Engineer: The target is a bacterial thymidylate synthase, possibly just one domain of it: MQITHLLEYTSRTQLRQWLAENHQTAKECWVTVNRSKQPRTDCIPYVEAVEEALCFGWIDSTVKRLPDGRCAQRLSPRRKSSHWTDLNLQRCRSLAERGLMTEAGWQAMPE

The starting design is a 65-residue minibinder: MSPEEFLAFIRLEQIWILNNVKNGRGQGFSEAEIRESAQENVDFLEPLEQEELRAFVEEELRRAQ

Predicted structure:
């Protein structure tokens, strides 16, 4: 496991700001997320982190478990040849309807 | 938590795990990295959730071959 930079945010707004500032220059980030059924206030719900990534043309992939039970989710810029899953296409349509997509997110979508 | 809520969560995790595996392959990660990630994700969950998801993860990793 080579987590070089861990974003320990508690709201999606913090992650959105980081992506707004860094999505063009950073190669990846790791963000703490909650994927369990129990609510947590010390990290972002997983789906919300994925939604923010998609808004900026980024994608979730691998995860690592932290010693404290949180999940560290890797996010990175979507590669040009990356396959689009039906789930992520559906998420992008929903994000667009909610007014959340950025130009970077639109440019990353398939034609 | 009701049995219906438990099963709904299991199905949700199945969807998330499948998507992570497909995304990881599309981003060029090795099968070893993808397996480690899926196994660590299941290990993060509650024990009853782990019991329900273990076979699913192994089948999905096999199916990708």

What does the site look like?

Analyst: Every structure and binding change here is a computational prediction, not an observation. The site centres on target strand residues Ile59 to Arg65, with positive side chains such as Arg35, Lys37 and Arg74 around them. The binder's first helix supplies hydrogen bonds from Asn19, Asn20, Asn23 and Gln27. Its loop residue Phe29 rests on the strands, and its second helix runs along target Thr62 to Arg65.

Engineer: Each variant is built on the best design so far, the reference, and compared with it. Would Asn23Ser hurt the binder's grip?

Analyst: Yes, it is predicted to weaken binding greatly. Binder Asn23 lies against target Ile59 and hydrogen-bonds to the side chain and backbone of target Asp60. The variant has no reliable placement, perhaps because serine is too short to make those bonds.

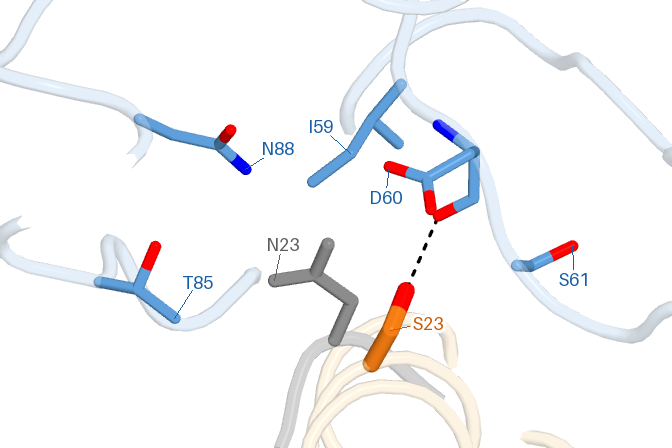
Asn23Ser near target Ile59 and Asp60, with the old side chain gray, the new one orange and target residues blue. In every panel, a dashed line is a polar contact in that particular model; the text goes by what most predictions agree on, which may be fewer bonds.

Engineer: Does Ile17Asp with Asp43Trp disrupt association?

Analyst: Yes, predicted association is severely disrupted. In the reference, binder Ile17 grazes target Arg35, and the backbone of binder Asp43 hydrogen-bonds to target Arg65. The variant cannot be placed with confidence, so contacts do not reveal which mutation is responsible.

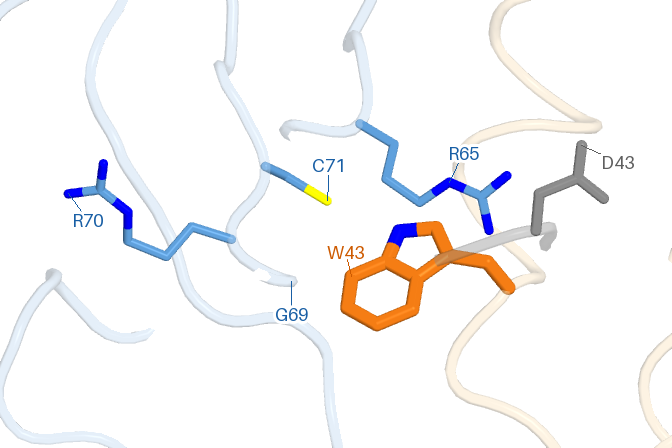
Asp43Trp near target Arg65, Gly69, Arg70 and Cys71.

Engineer: Would Gly24Pro strengthen the grip?

Analyst: No, the modelled grip is far weaker, with no dependable bound arrangement. Binder Gly24 sits in the first helix, just brushing target Ser61. Proline lacks the backbone hydrogen that helices use for bonding, so it may distort this stretch.

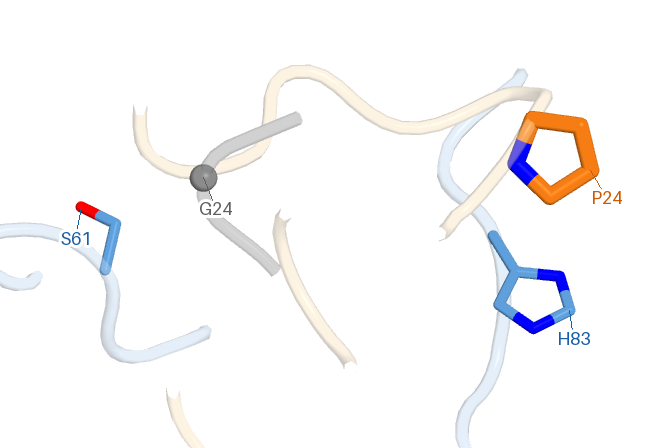
Gly24Pro laid onto the earlier design's pose, near target Ser61 and His83.

Engineer: In which direction does Asp43Glu push binding?

Analyst: Upward in the prediction, making this the reference. Either residue bonds through its backbone to target Arg65, so that contact does not explain the gain. Elsewhere, binder Asn19 and Asn23 gain hydrogen bonds to target Asn88, and binder Glu40 gains a salt bridge to target Arg65. These may outweigh losses such as binder Asn20's bond to target Ser61.

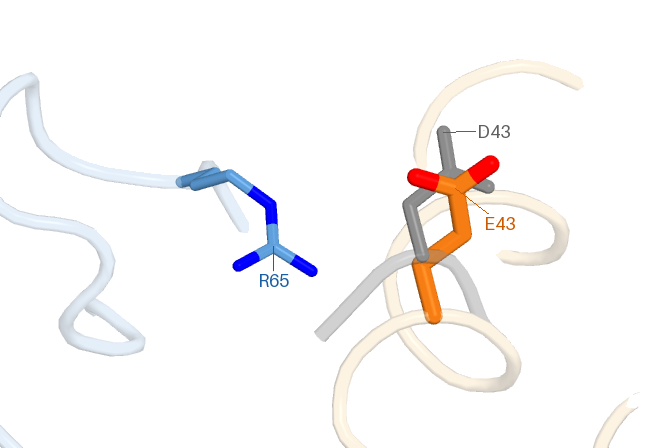
Asp43Glu beside target Arg65.

Engineer: Should I expect Phe29Leu with Glu52Ile to leave binding intact, or change it?

Analyst: Expect a large change for the worse. Binder Phe29 touches target Met1, Ser61, Thr62 and Arg74, while leucine keeps only Met1 and Thr62. The bonds to target Asn88 also go. Binder position 52, in the third helix, makes no lasting contact either way, so the missing ring is the likelier cause, though it is not isolated.

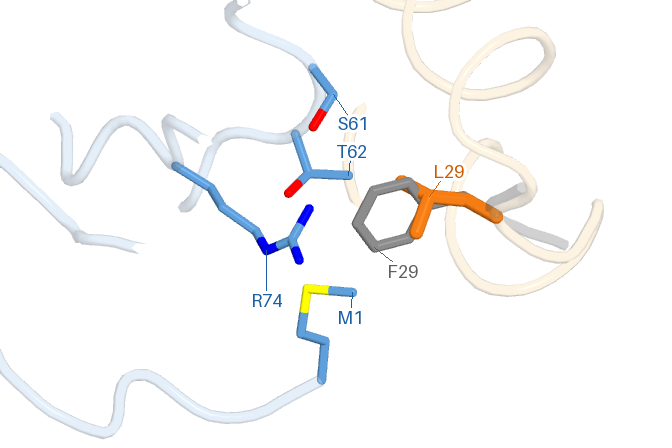
Phe29Leu among target Met1, Ser61, Thr62 and Arg74.

Engineer: Would Asn20Asp with Asn41Glu hurt the grip?

Analyst: Yes, computed binding falls sharply, and no trustworthy pose emerges. Both binder asparagines hydrogen-bond to target Arg35, and Asn20 also bonds to target Tyr46 and Asp60. Acids might seem suited to arginine, but target Asp60 could repel an aspartate at binder position 20. Either mutation may contribute.

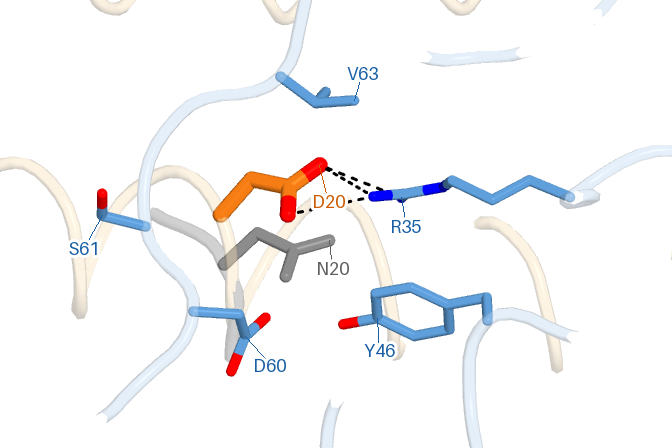
Asn20Asp near target Arg35, Tyr46 and Asp60.

Engineer: Does Asn19Ile with Ser37Asp disrupt association?

Analyst: Yes, the prediction is much poorer association, with the binder's position uncertain. Binder Asn19 hydrogen-bonds to target Thr85 and Asn88, which isoleucine's side chain cannot do. Binder Ser37 bonds to the backbone of target Val63, where a charge may be hard to bury. The two effects cannot be separated.

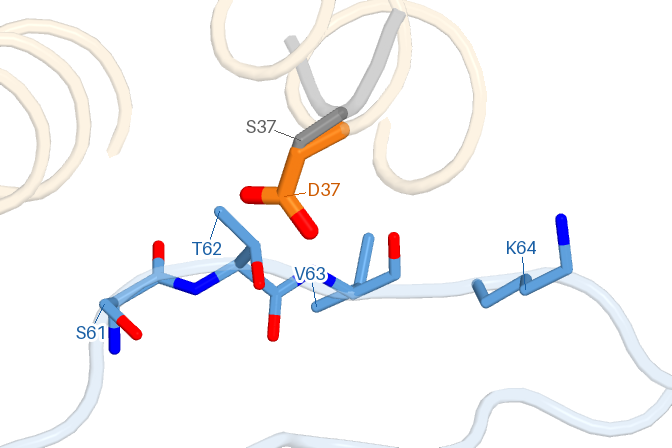
Ser37Asp laid onto the earlier design's pose, near target Thr62 and Val63.

Engineer: Would Glu13Gln with Phe44Ile strengthen the grip?

Analyst: Yes, the pair strengthens predicted binding, and both are carried forward. Binder position 13, in the first helix, trades a salt bridge with target Arg35 for a hydrogen bond to its backbone. In the second helix, Phe44 touches target Arg35, Arg65, Arg70 and Cys71, whereas isoleucine touches target Gly69 and Cys71. Binder Glu40 gains contacts with target Lys64 and the Arg65 backbone, so that helix may settle better, but neither mutation earns sole credit.

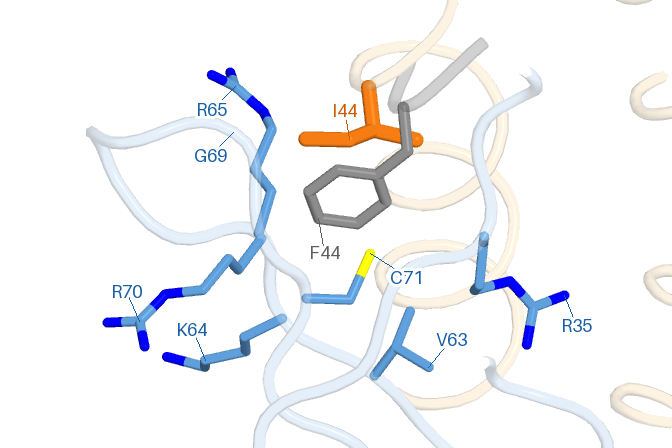
Phe44Ile near target Arg35, Arg65, Gly69 and Cys71.

Engineer: In which direction does Met1Gln push binding?

Analyst: Nowhere much in the model, so the reference stays. The binder's first residue still leans on target Lys37 and adds a hydrogen bond to it. At a chain end, competition from water may make that bond worth little.

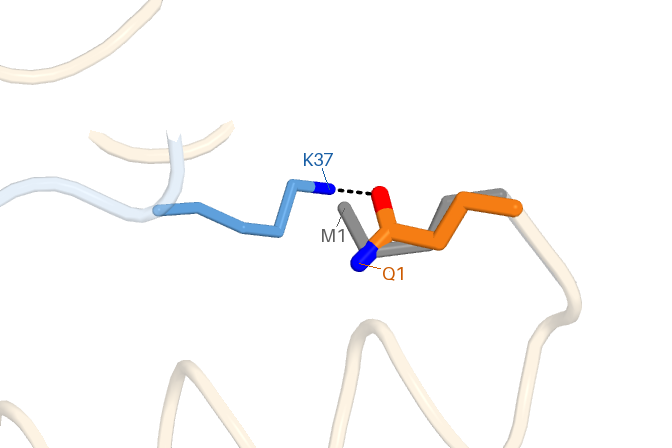
Met1Gln beside target Lys37.

Engineer: Should I expect Gly28Asn to leave binding intact?

Analyst: No, expect it to become much worse, with no convincing pose. Binder Gly28 only skims target Arg79, so lost contact explains little. Glycine allows backbone angles that other residues find costly, and this loop may depend on that freedom or on its small size.

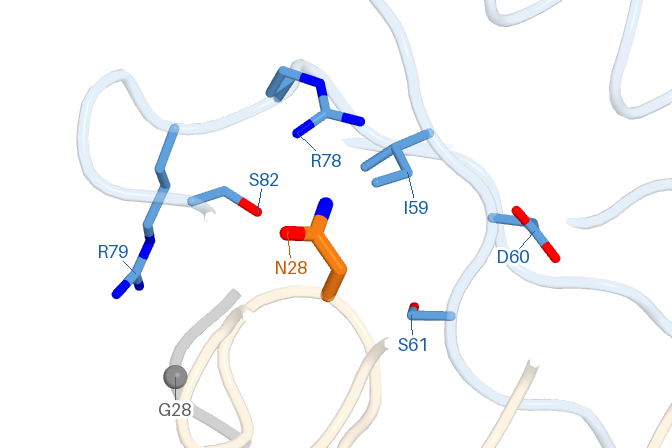
Gly28Asn laid onto the earlier design's pose, near target Arg78, Arg79 and Ser82.

Engineer: Would Phe9Asp with Trp16Glu hurt the grip?

Analyst: No, predicted binding holds steady, and the pair is not kept. In the binder's first helix, Phe9 rests on target Ser36 and Lys37, and Trp16 on target Arg35, Tyr46 and Val47. The acids instead form salt bridges with target Lys37 and Arg91, respectively. Charge pairing may offset the lost aromatic packing.

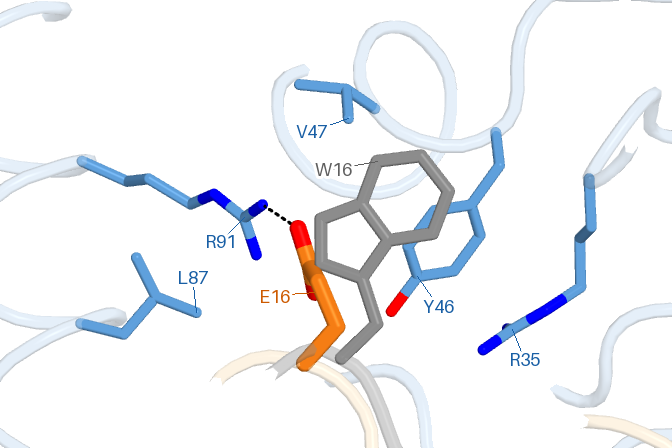
Trp16Glu near target Arg35, Tyr46, Val47 and Arg91.

Engineer: Does Ser37Tyr with Glu40Thr disrupt association?

Analyst: No, computed association is about the same, and the reference stands. Binder position 37 gives up its bond to the target Val63 backbone and spreads over target Met1, Ser61 and Thr62. Binder position 40 exchanges contacts with target Lys64 and Arg65, including the salt bridge, for a hydrogen bond to target Thr62. Gains and losses seem to cancel.

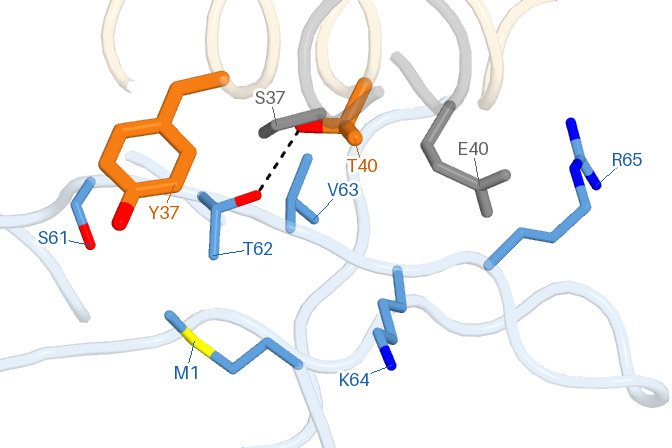
Ser37Tyr and Glu40Thr near target Met1 and Ser61 to Arg65.

Engineer: Would Glu5Gln with Asn41His strengthen the grip?

Analyst: No, modelled binding stays roughly where it is, and neither is adopted. Binder position 5 has no stable contact before or after. At binder position 41, histidine preserves the hydrogen bond and packing with target Arg35, which may suffice even though contact with target Val63 goes.

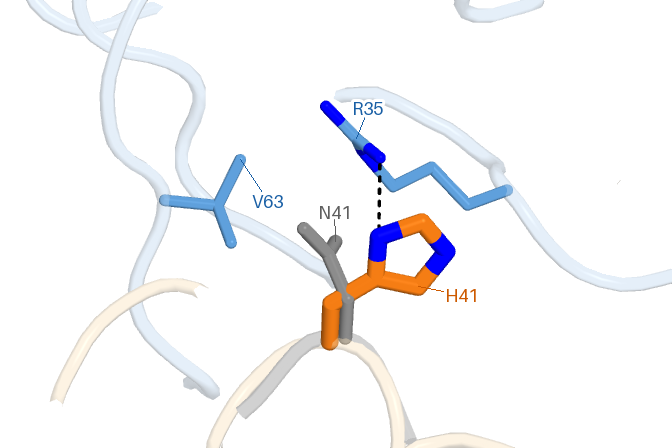
Asn41His near target Arg35 and Val63.

Engineer: In which direction does Phe9Trp with Gly28Asp push binding?

Analyst: Steeply downward in the prediction, leaving no credible pose. Tryptophan adds bulk where binder Phe9 meets target Ser36 and Lys37, while aspartate replaces the loop glycine near target Arg79. Since Gly28Asn alone is so damaging, losing glycine is a plausible cause, though tryptophan is not cleared.

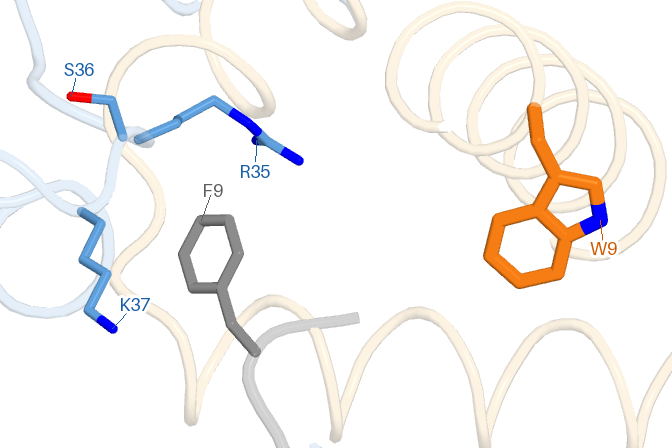
Phe9Trp laid onto the earlier design's pose, near target Arg35, Ser36 and Lys37.

Engineer: Should I expect Asn41Met with Leu48Ala to leave binding intact, or change it?

Analyst: Expect a change for the better, and this becomes the reference. Binder Met41 lacks asparagine's hydrogen bond to target Arg35 but still lies against target Arg35 and Val63, and binder Ile44 now reaches that arginine too. A flexible nonpolar chain may suit valine and the hydrocarbon part of arginine. Binder position 48 has no persistent target contact, but alanine could act through the third helix, so credit belongs to the pair.

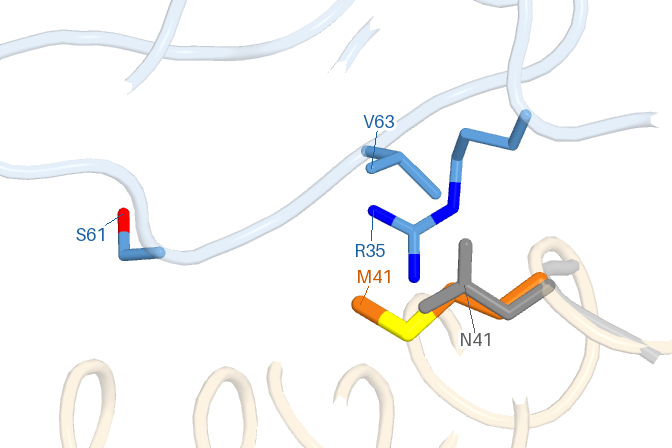
Asn41Met near target Arg35, Ser61 and Val63.

Engineer: Would Glu40Trp hurt the grip?

Analyst: Yes, it weakens predicted binding. Binder Glu40 forms a salt bridge with target Arg65, whereas tryptophan only lies against target Lys64 and Arg65. That packing apparently fails to repay the loss. The earlier Glu40Thr variant also loses the bridge, but its new hydrogen bond and accompanying tyrosine may compensate.

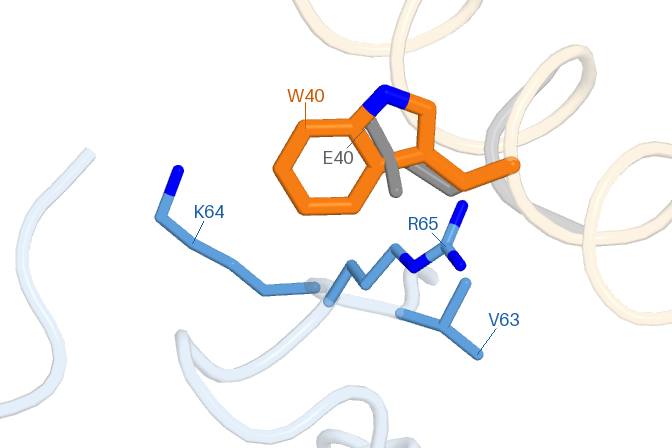
Glu40Trp near target Val63, Lys64 and Arg65.

Engineer: Does Met1Ala disrupt association?

Analyst: No, modelled association is essentially unaffected, and the reference keeps methionine. Alanine hardly reaches target Lys37, on which binder Met1 rests. Together with Met1Gln, this suggests that the contact contributes little.

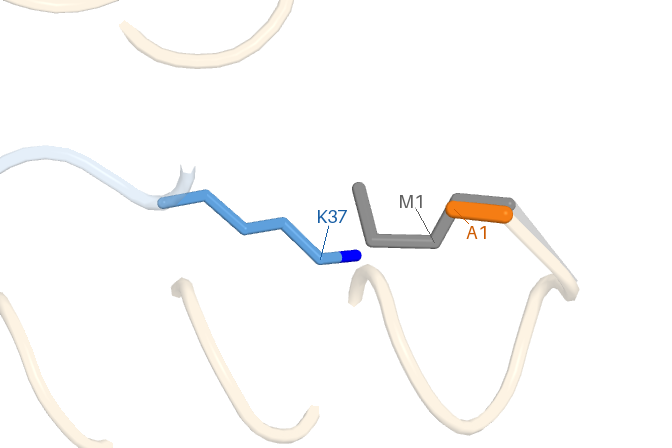
Met1Ala beside target Lys37.

Engineer: Would Phe29Lys with Glu33Met strengthen the grip?

Analyst: No, the computed grip is far weaker. Binder Phe29's packing against target Ser61, Thr62 and Arg74 gives way to a positive charge close to that arginine. Binder position 33 also loses contact with target Met1. Repulsion may compound the loss of the ring, although both Phe29 replacements come with a second mutation.

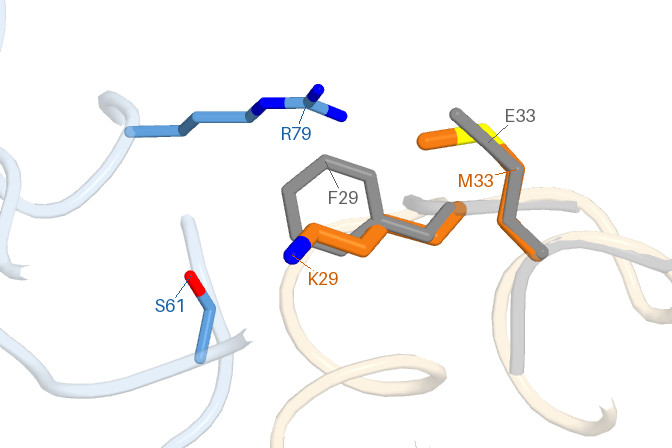
Phe29Lys and Glu33Met near target Ser61 and Arg79, with the old binder laid onto the new pose.

Engineer: In which direction does Trp16Gln with Gly24Thr push binding?

Analyst: Upward, by prediction, and both are kept. Of tryptophan's contacts with target Arg35, Tyr46 and Val47, binder Gln16 retains only Tyr46. Binder Thr24 packs against target Ser61 and Thr62, filling space that glycine leaves open while keeping the backbone hydrogen that proline lacks. Binder Asn19 regains its bond to target Asn88, and binder Asn20 swaps target Arg35 for the Ser61 backbone. Threonine's packing may help, but neither mutation is isolated.

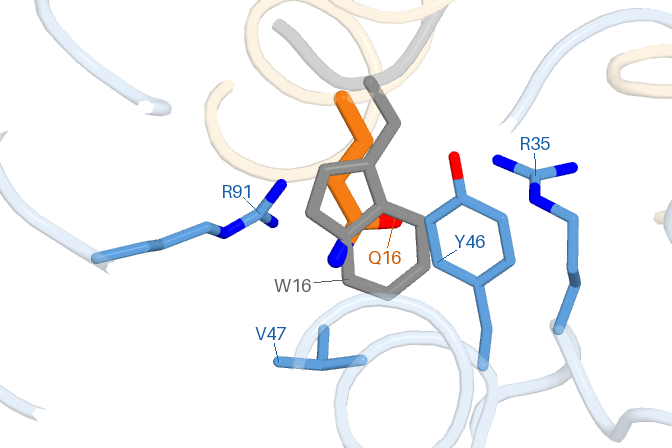
Trp16Gln near target Arg35, Tyr46, Val47 and Arg91.

Engineer: Which design is best overall?

Analyst: That last reference, which carries Glu13Gln, Trp16Gln, Gly24Thr, Asn41Met, Asp43Glu, Phe44Ile and Leu48Ala. It is predicted to bind far better than the start, and its interface is modelled with confidence. Its sequence is: MSPEEFLAFIRLQQIQILNNVKNTRGQGFSEAEIRESAQEMVEILEPAEQEELRAFVEEELRRAQ

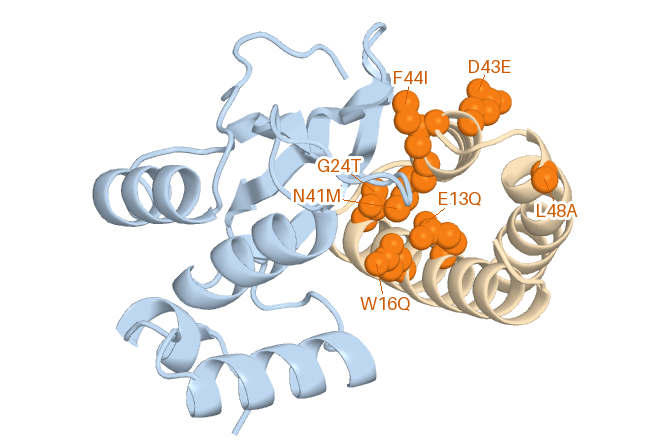
The whole final complex, with the target pale blue, the binder pale orange and side chains that differ from the start as orange spheres.

Engineer: What does this target want from a binder?

Analyst: The predictions favor neutral hydrogen-bonding side chains along the binder's first helix. Asn23, bonded to target Asp60 and Asn88, has the most direct support. Binder Asn19 and Asn20 extend that network, as does Gln27, whose bonds to target Ser76, Pro77 and Arg79 are not probed by any mutation. In the binder's loop, they favor glycine at 28 and an aromatic ring at 29, with Thr24 nearby packing on target Ser61 and Thr62.

On the binder's second helix, they favor glutamates at 40 and 43, both paired with target Arg65 in the final model, and nonpolar Met41 and Ile44 against target Val63 and Cys71, respectively. Support for binder positions 19, 20, 24, 29, 41 and 44 comes from paired mutations and is less certain. Binder position 1 is tolerant, and 16 need not be aromatic.

The predictions argue against shortening binder Asn23, putting proline at 24, replacing Gly28 or Phe29, or trading Glu40's salt bridge for bulk alone. They also suggest avoiding like charges, whether an acid facing target Asp60 or a lysine facing target Arg74.